# Reading an antibody interface on a DjlA N-terminal domain

A histidine following three acidic residues in a row marked the site on this target, a co-chaperone DjlA N-terminal domain-containing protein from Hyphomicrobiales. The binder was an antibody Fv. Every structure and binding effect described here was computed, not measured.

Target: MSASLSQHEALVHVMVMMSAVDRNMTDDEIARIGVLVRFLPAFNGFDEDHLIHIGRECAAQLAAPEGLDVALEMVREALPQRLYETAYALAVEIAAADQRIRNEEIRLLQLLRDRLGLDKLACAAIERGAIARFRK

Starting Fv: VH: EVQLVQSGAEVKKPGESLKISCKGSGYTFTDYTMAWVRQMPGKGLEWMGMIYSGSSYLRYSPSFQGQVTISADKSITTAYLQWSSLKASDTAMYYCARRRSSNGKVEEYWGQGTLVTVSS VL: DIVMTQTPLSSPVTLGQPASISCRSSQSLSYPRFGSLLSWLQQRPGQPPRLLIYKGSNRYSGVPDRFSGSGAGTDFTLKISRVEAEDVGVYYCMQTLDAVRTFGGGTKVEIK

The predicted pose of the binder on its target:
């Protein structure tokens, strides 16, 4: 079987996982993801028309039984390893931009790090960089 | 400028294999998806599937899943549509197309079409 | 799959007169901040399709201003204010919400 997600879809899934902790995705939240997408070379060629559909499919997946574990594995399978740190950086950007610290977001970042097998020093550096950009 | 140039017309018999091509130029091929569209004689347009050659990601319309193979060779910026065993009902015009929407703007390009005729 | 239904199937029109083509989708294509994820294509006899209108109402580069798109939700309209001989062809709506794109059945515009 072909992979179920493109690399673009996988990166969107990571951002939706961080944004929609309560399983509700608004069009405004999806549109904010669209702004982030425009600045990244990993999204070259991505068709922004698809964001609504991808965001809603991801939220539905997250609401299913064992949805988070399935979504994390879908992301791991779909992403090339060279984009694993990119995925983590996007998750951190979402968490830091909300200016809220939730236990659920911390746990999700840890789950993502562990699922992707990421180096702890690299993840700490990514987190520190995001905090520095959003500090008031 | 951006061009999509397709391979020439094909006349085939049922049961034969076929691979048609679409060469993209004037842009970074691996940055964009390429879609295939069928138009049966006297009929409308049908979206078949697409490939993103940057990661070799494939997506098929359910109607075409398992019926054709979409592929690409990024070293020669060419997308392919392929049948392992042609049927008379595969007689159609086949187009490649490239579309992107970004920041509220759309770019769209079409190949000239490849006529495939399958008859006994 | 999102079903796209076009009417009429054929639109014979006198030169210089308006034409109007309707497209209905099986689900809403209009979203705040995204607009309407609906395009109109033109296919002249013997030619590949070309984009006329994107996001419901935006004319593509090089498209004459006699073409306009309108509508929202599930109902969309393409209008040609004064039909010219070069406008003969088949017109298709296409939804771009789903990655699996779907087209309307087409409307043939022809001169009476």
């Amino acid at each position: 079987m072909s992979a179920s997600l493109s690399q673009h879809e996988a990166l969107v899934h990571v951002m939706v996982m961080m944004s929609a902790v309560d399983r509700n995705m608004t069009d405004d939240e999806i549109a904010r993801i669209g702004v982030l997408v425009r600045f990244l070379p990993a999204f070259n060629g991505f068709d922004e028309d698809h964001l609504i559909h991808i965001g809603r499919e991801c939220a539905a997946q997250l609401a299913a039984p064992e949805g988070l574990d399935v979504a994390l594995e879908m992301v791991r399978e779909a992403l090339p390893q060279r984009l694993y740190e990119t995925a983590y950086a996007l998750a951190v950007e979402i968490a830091a931009a909300d200016q809220r610290i939730r236990n659920e977001e911390i746990r999700l970042l840890q789950l993502l790090r562990d699922r992707l097998g990421l180096d702890k020093l690299a993840c700490a550096a990514i987190e520190r960089g995001a905090i520095a950009r959003f500090r008031k | 400028e951006v061009q999509l140039v397709q391979s020439g017309a094909e006349v085939k018999k049922p049961g034969e294999s076929l691979k048609i091509s679409c060469k993209g130029s004037g842009y970074t091929f691996t940055d964009y998806t390429m879609a295939w569209v069928r138009q049966m004689p006297g009929k409308g347009l049908e979206w078949m599937g697409m490939i993103y050659s940057g990661s070799s990601y494939l997506r098929y319309s359910p109607s075409f899943q398992g019926q054709v193979t979409i592929s690409a060779d990024k070293s020669i910026t060419t997308a392919y549509l392929q049948w392992s065993s042609l049927k008379a009902s595969d007689t159609a015009m086949y187009y490649c197309a490239r579309r992107r929407s970004s920041n509220g703007k759309v770019e769209e390009y079409w190949g000239q079409g490849t006529l495939v005729t399958v008859s006994s | 799959d999102i079903v796209m239904t076009q009417t009429p199937l054929s639109s014979p029109v006198t030169l210089g007169q308006p034409a109007s083509i309707s497209c209905r989708s099986s689900q809403s294509l209009s979203y705040p901040r995204f607009g309407s994820l609906l395009s109109w294509l033109q296919q002249r006899p013997g030619q590949p399709p070309r984009l006329l209108i994107y996001k419901g109402s935006n004319r593509y580069s090089g498209v004459p201003d006699r073409f306009s798109g309108s509508g929202a939700g599930t109902d969309f309209t393409l209008k040609i204010s004064r039909v010219e001989a070069e406008d003969v062809g088949v017109y298709y709506c296409m939804q771009t919400l789903d990655a699996v794109r779907t087209f309307g059945g087409g409307t043939k515009v022809e001169i009476k």

Numbering runs sequentially along each chain, without an antibody scheme. Binder residues are marked heavy or light; all others belong to the target. Each variant was made from, and compared with, the best design so far, called the template.

## CDR-H3 and CDR-L1

Predicted affinity for the heavy R100→Y variant fell sharply. The CDR-H3 arginine had rested against G45 in a target loop, and the tyrosine variant could not be placed reliably. A flexible, positive side chain may have suited the nearby acidic run of D47, E48 and D49 better than a neutral ring.

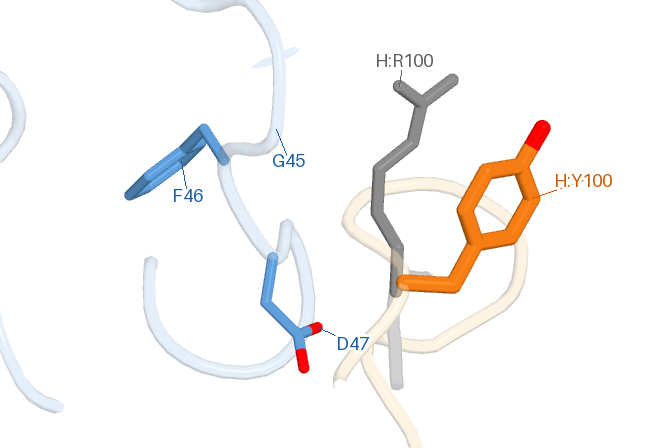
Heavy R100→Y overlaid on the earlier pose near target G45, F46 and D47, with the old side chain gray, the new orange and target residues blue. Each close-up shows one of several predicted models, with close polar atoms joined by dashes; the description keeps to bonds found in a majority of the models.

The light Y31→V/P32→K variant was dropped, with far weaker predicted binding. In CDR-L1, the tyrosine had lain against I52 and R56, hydrogen-bonding to the latter, while the proline touched D27. No dependable complex emerged. Losing the ring or the proline's rigidity could each have contributed.

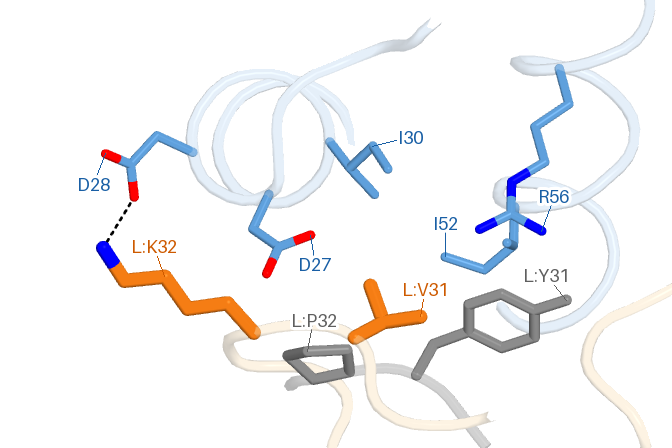
Light Y31→V/P32→K with target D27, D28, I30, I52 and R56.

The sequence containing heavy N103→R was predicted to bind much more loosely. The CDR-H3 asparagine had hydrogen-bonded to R38 and, through its backbone, to E48. The new pose was uncertain, but arginine plausibly brought positive charge too close to R38 in this arrangement.

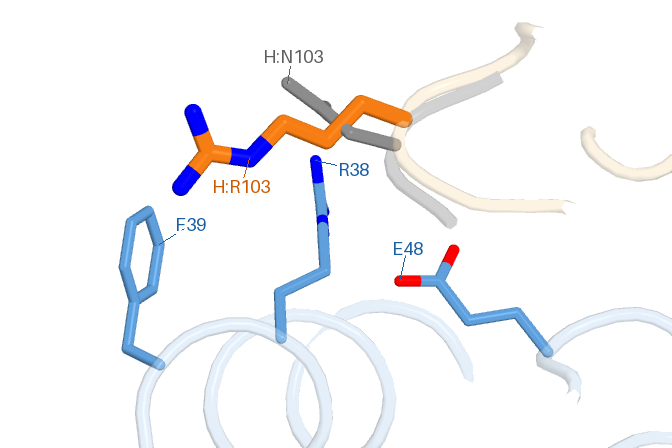
Heavy N103→R with target R38, F39 and E48.

The light R33→S variant was modelled as binding less tightly than the template. This CDR-L1 arginine had formed a salt bridge with D28 and leaned on A31. The variant had no trustworthy pose, though a short, neutral serine could not have kept that bridge.

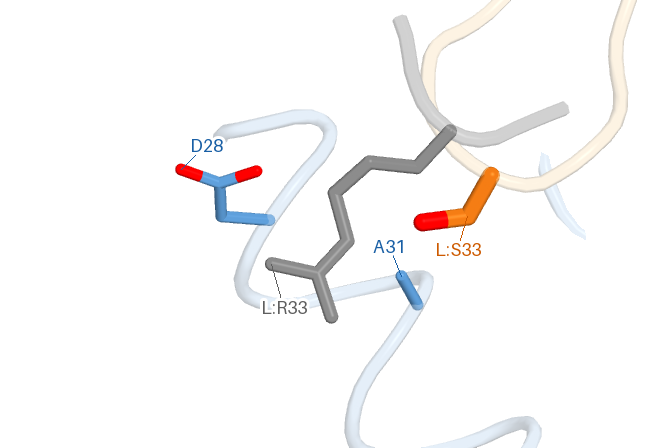
Light R33→S overlaid on the earlier pose near target D28 and A31.

## The H50 helix and its neighbours

Predicted affinity for light Y31→L/R101→Y went up, and this variant became the template. Leucine kept the contact with I52 but not R56. In CDR-L3, the arginine's salt bridge to D47 and hydrogen bond to H50 gave way to tyrosine packing against H53.

The pose also shifted. Heavy T33 now met H50, and heavy Y57 met H50 and I54, while heavy D31 left N44 and heavy Y52 left Q7 and H8. The gain may have come from this new seating, and neither mutation could be credited alone.

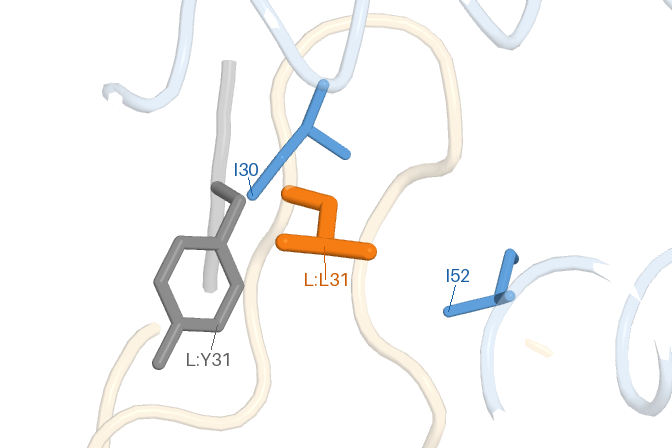
Light Y31→L near target I30 and I52, with the old binder overlaid on the new pose.

Heavy S55→D/heavy G104→S/light L31→D was set aside, its computed binding far worse. The CDR-H2 serine had touched L5 and hydrogen-bonded to E9, the glycine had grazed R38 and E48, and the leucine had covered I52. No pose was convincing. The aspartates were plausible culprits, one facing acidic E9 and the other hydrophobic I52.

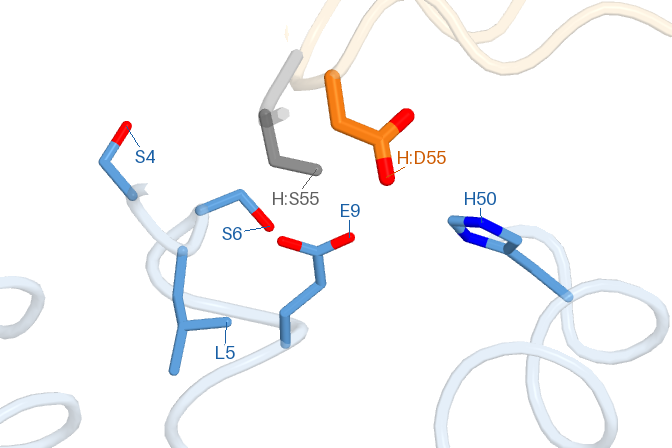
Heavy S55→D with target S4, L5, S6, E9 and H50.

The sequence carrying heavy D31→A/Y52→D/S55→G was expected to bind more loosely. Heavy D52 kept the tyrosine's contact with H50 but not E9, and glycine gave up the serine's hold on L5 and E9, only brushing S6. Alanine skimmed G45, replacing an aspartate with no steady partner. New hydrogen bonds elsewhere to H50 and H53 apparently did not repay the losses.

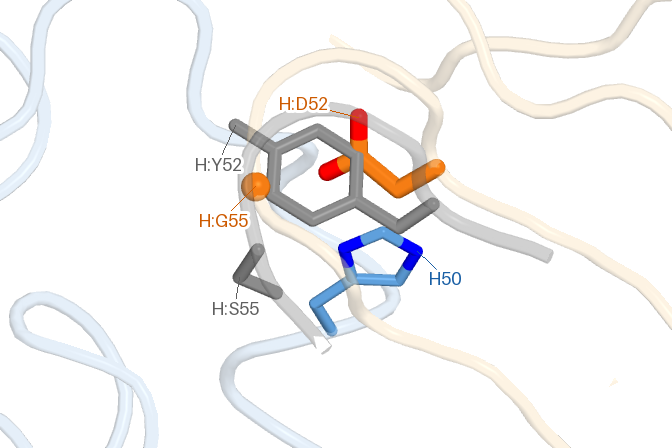
Heavy Y52→D/S55→G near target H50, with the old binder overlaid on the new pose.

## Around R38 and E48

Heavy N103→W/light P32→L/light F34→E was predicted to bind far less tightly than the template. The asparagine's backbone had bonded to E48, the proline had met D27, and the phenylalanine had sat against G34 and I52. The new contacts were unresolved, but putting a carboxylate on that nonpolar patch was probably costly.

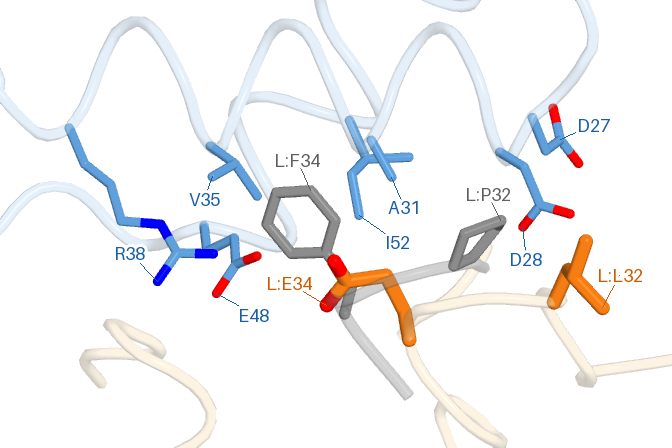
Light P32→L/F34→E with target D27, D28, A31, V35, R38, E48 and I52.

Computed affinity for heavy S101→F/light L31→I/light K55→F dropped steeply. The serine's backbone had hydrogen-bonded to D47 and E48, the leucine had touched I52, and the CDR-L2 lysine had lain near like-charged R38. No reliable pose remained. Crowding at heavy 101 may have outweighed any relief of repulsion, though the effects were not separated.

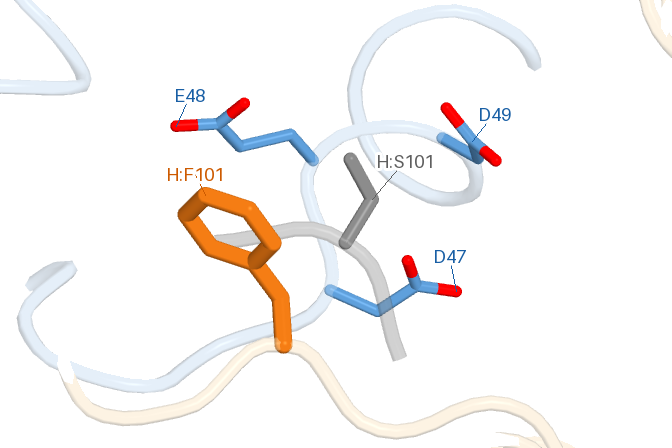
Heavy S101→F overlaid on the earlier pose near target D47, E48 and D49.

Heavy N103→R, tried on this template, brought no real predicted gain or loss and was not kept. Arginine preserved the backbone bond to E48, while heavy T33 lost touch with H50. In the shifted pose the asparagine no longer bonded to R38, which may explain why a previously damaging mutation was tolerated.

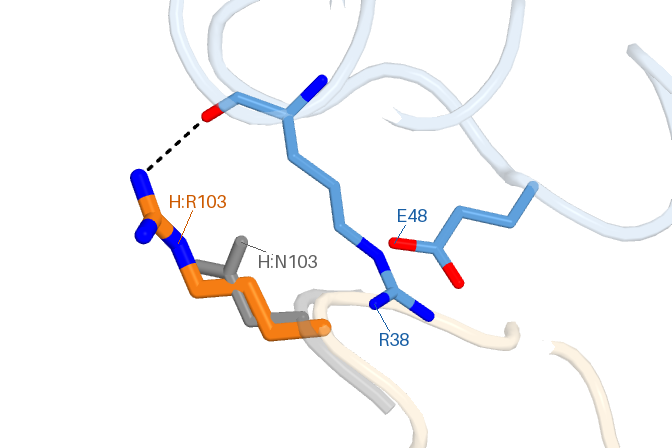
Heavy N103→R with target R38 and E48.

## The histidines H50 and H53

The sequence containing heavy Y32→T/heavy Y52→L/light L97→Q was modelled as binding much more loosely. Heavy Y32 had only grazed G45, whereas heavy Y52 had packed against E9 and H50, and light L97 against R56. The variant could not be positioned with confidence; disturbing the latter two residues seemed the likelier cost.

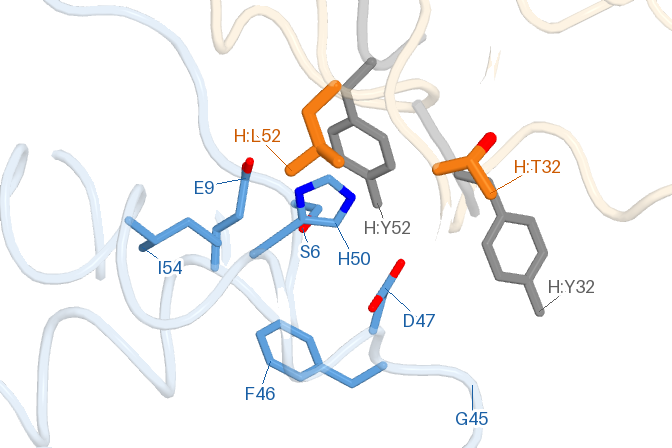
Heavy Y32→T/Y52→L with target S6, E9, G45, F46, D47, H50 and I54.

Heavy T33→L/light R33→S/light Y101→Q was predicted to bind more tightly than the template and replaced it. In CDR-H1, leucine kept the contact with H50, perhaps offering the ring more nonpolar surface. Serine only brushed V35 and R38, where arginine had pressed on A31 and V35. Glutamine touched H53 more lightly than tyrosine had, while the backbone of light D98 gained a hydrogen bond to that histidine.

No single mutation could claim the gain. Light R33 had already lost its bridge to D28, which may have made it easier to replace than before.

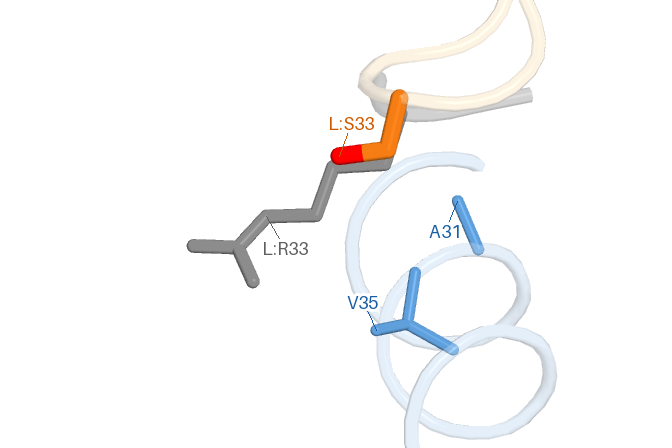
Light R33→S with target A31 and V35.

## The G45 loop

Predicted affinity for heavy R100→S went far down. The arginine had hydrogen-bonded to the backbone of G45 and lain along G45 and D47. The variant lacked a credible pose, and serine was presumably too short for that role.

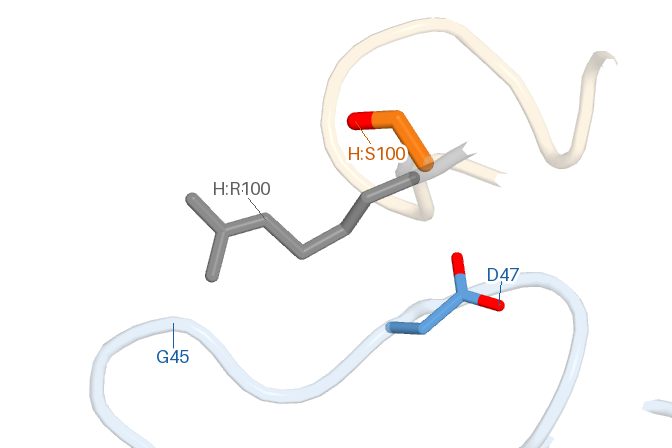
Heavy R100→S overlaid on the earlier pose near target G45 and D47.

Heavy S56→Y/heavy N103→Y/light A99→N was discarded, with much poorer predicted binding. Heavy S56 had hydrogen-bonded to the backbone of S4, but its replacement found no steady partner, and heavy S101 lost a bond to E48. Heavy Y103 bonded to N44 instead of E48, and light N99 stayed on H53 while adding a bond to E57. The new bonds apparently counted for less than the old.

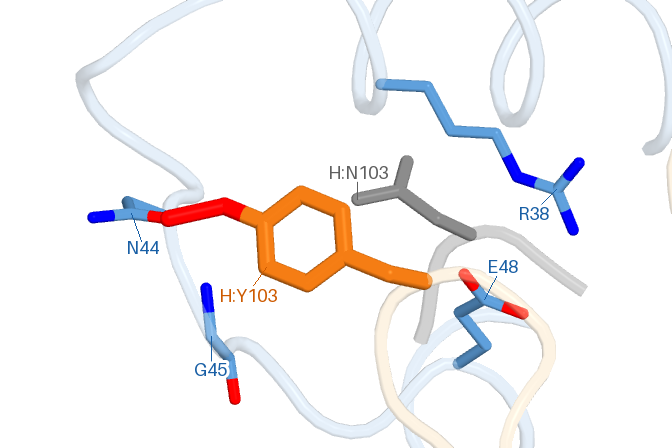
Heavy N103→Y with target R38, N44, G45 and E48.

The sequence with heavy R100→P was computed to bind far more loosely. Proline lost G45 and scarcely reached D47, and neighbouring heavy S101 lost its hydrogen bonds to D47 and E48. Besides removing the arginine's reach and charge, proline probably distorted the loop. A new bond from light T96 to D49 did not compensate.

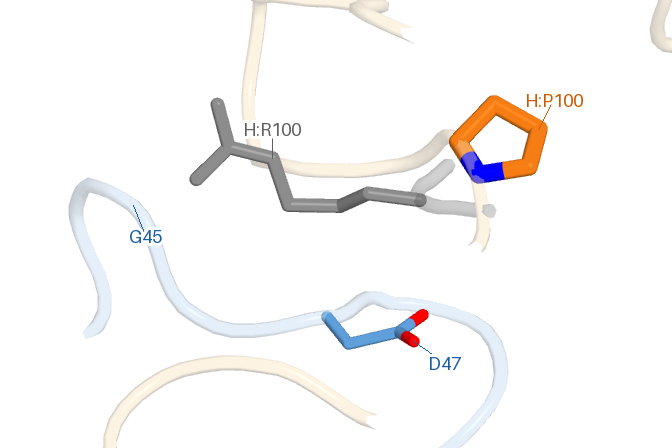
Heavy R100→P with target G45 and D47.

## The patch between D27 and I52

The light L31→Y variant was predicted to bind more tightly than the template and was carried forward. Leucine had touched D27 and I52. Tyrosine, the starting residue, also reached I30 and A31 and hydrogen-bonded to the side chain and backbone of D27, suggesting that both ring and hydroxyl helped. Light P32 gained contact with A31, and the backbone of light L97 bonded to H53. Belonging to an earlier winning pair had not made leucine the best choice here.

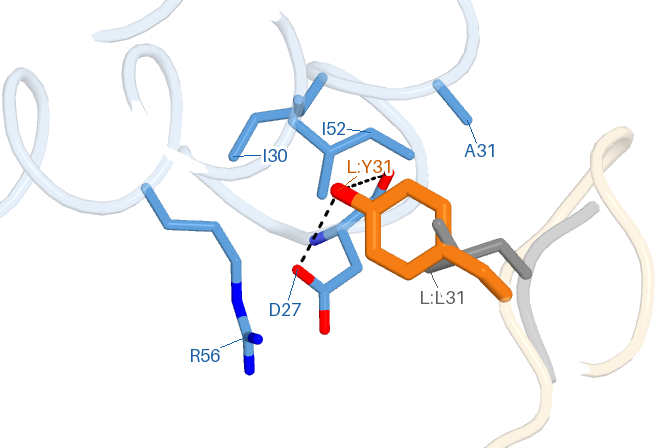
Light L31→Y with target D27, I30, A31, I52 and R56.

Expected affinity for light Y31→V/S33→G fell a long way. Valine still touched D27 and I52 but lost I30, A31 and the hydrogen bonds. Glycine, like the serine before it, hardly met the target. Farther off, heavy Y52 left E9 and H50 and heavy S55 left L5, although other heavy residues gained contacts. Removing the tyrosine was the likelier cause, but was not tested alone.

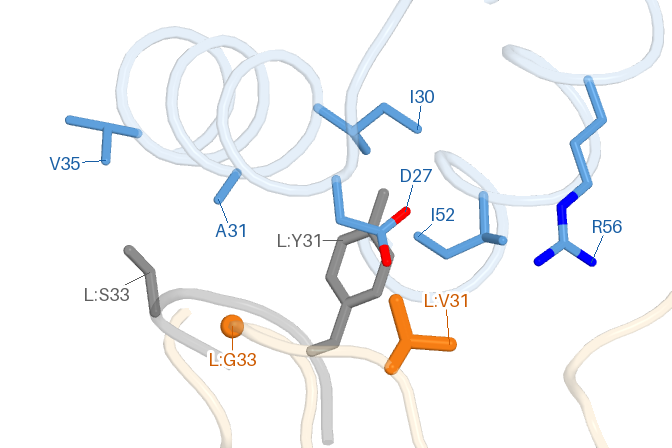
Light Y31→V/S33→G with target D27, I30, A31, V35, I52 and R56.

## The whole interface

The best design overall was the light L31→Y variant, predicted to bind far better than the start, with a confidently modelled interface. Its net mutations were heavy T33→L/light R33→S/light R101→Q.

Final Fv: VH: EVQLVQSGAEVKKPGESLKISCKGSGYTFTDYLMAWVRQMPGKGLEWMGMIYSGSSYLRYSPSFQGQVTISADKSITTAYLQWSSLKASDTAMYYCARRRSSNGKVEEYWGQGTLVTVSS VL: DIVMTQTPLSSPVTLGQPASISCRSSQSLSYPSFGSLLSWLQQRPGQPPRLLIYKGSNRYSGVPDRFSGSGAGTDFTLKISRVEAEDVGVYYCMQTLDAVQTFGGGTKVEIK

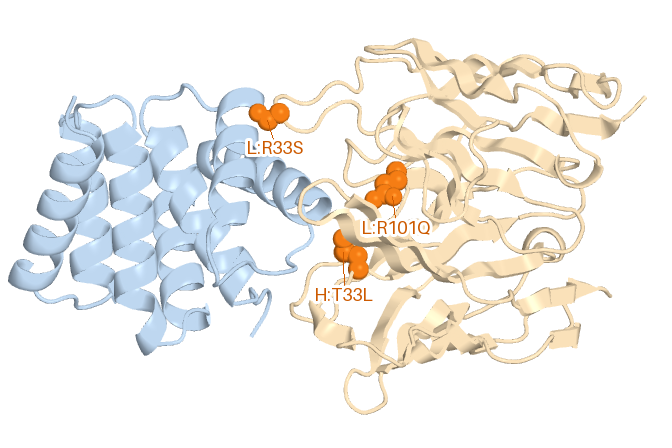
The final complex, with the target pale blue, the binder pale orange and side chains that differ from the start as orange spheres.

In CDR-H3, the predictions favored arginine at heavy 100 against G45 and D47, followed by a small serine at heavy 101 bonding to D47 and E48. Around H50 and E9, the preferred design had nonpolar heavy L33, aromatic heavy Y52 and Y57, and small polar heavy S55, with heavy S56 holding the backbone of S4. Heavy R99 and R59 formed salt bridges with D49 and E57, though neither was varied.

On the light chain, the predictions favored tyrosine at 31 between D27 and I52, accompanied by proline at 32 and phenylalanine at 34, while CDR-L3 held H53 largely through its backbone. They disfavored tyrosine, serine or proline at heavy 100. On the less direct evidence of combined mutations, they also argued against acidic side chains facing E9 or I52, valine at light 31, and bulky rings at heavy 56 or 101, where the binder's backbone met the target.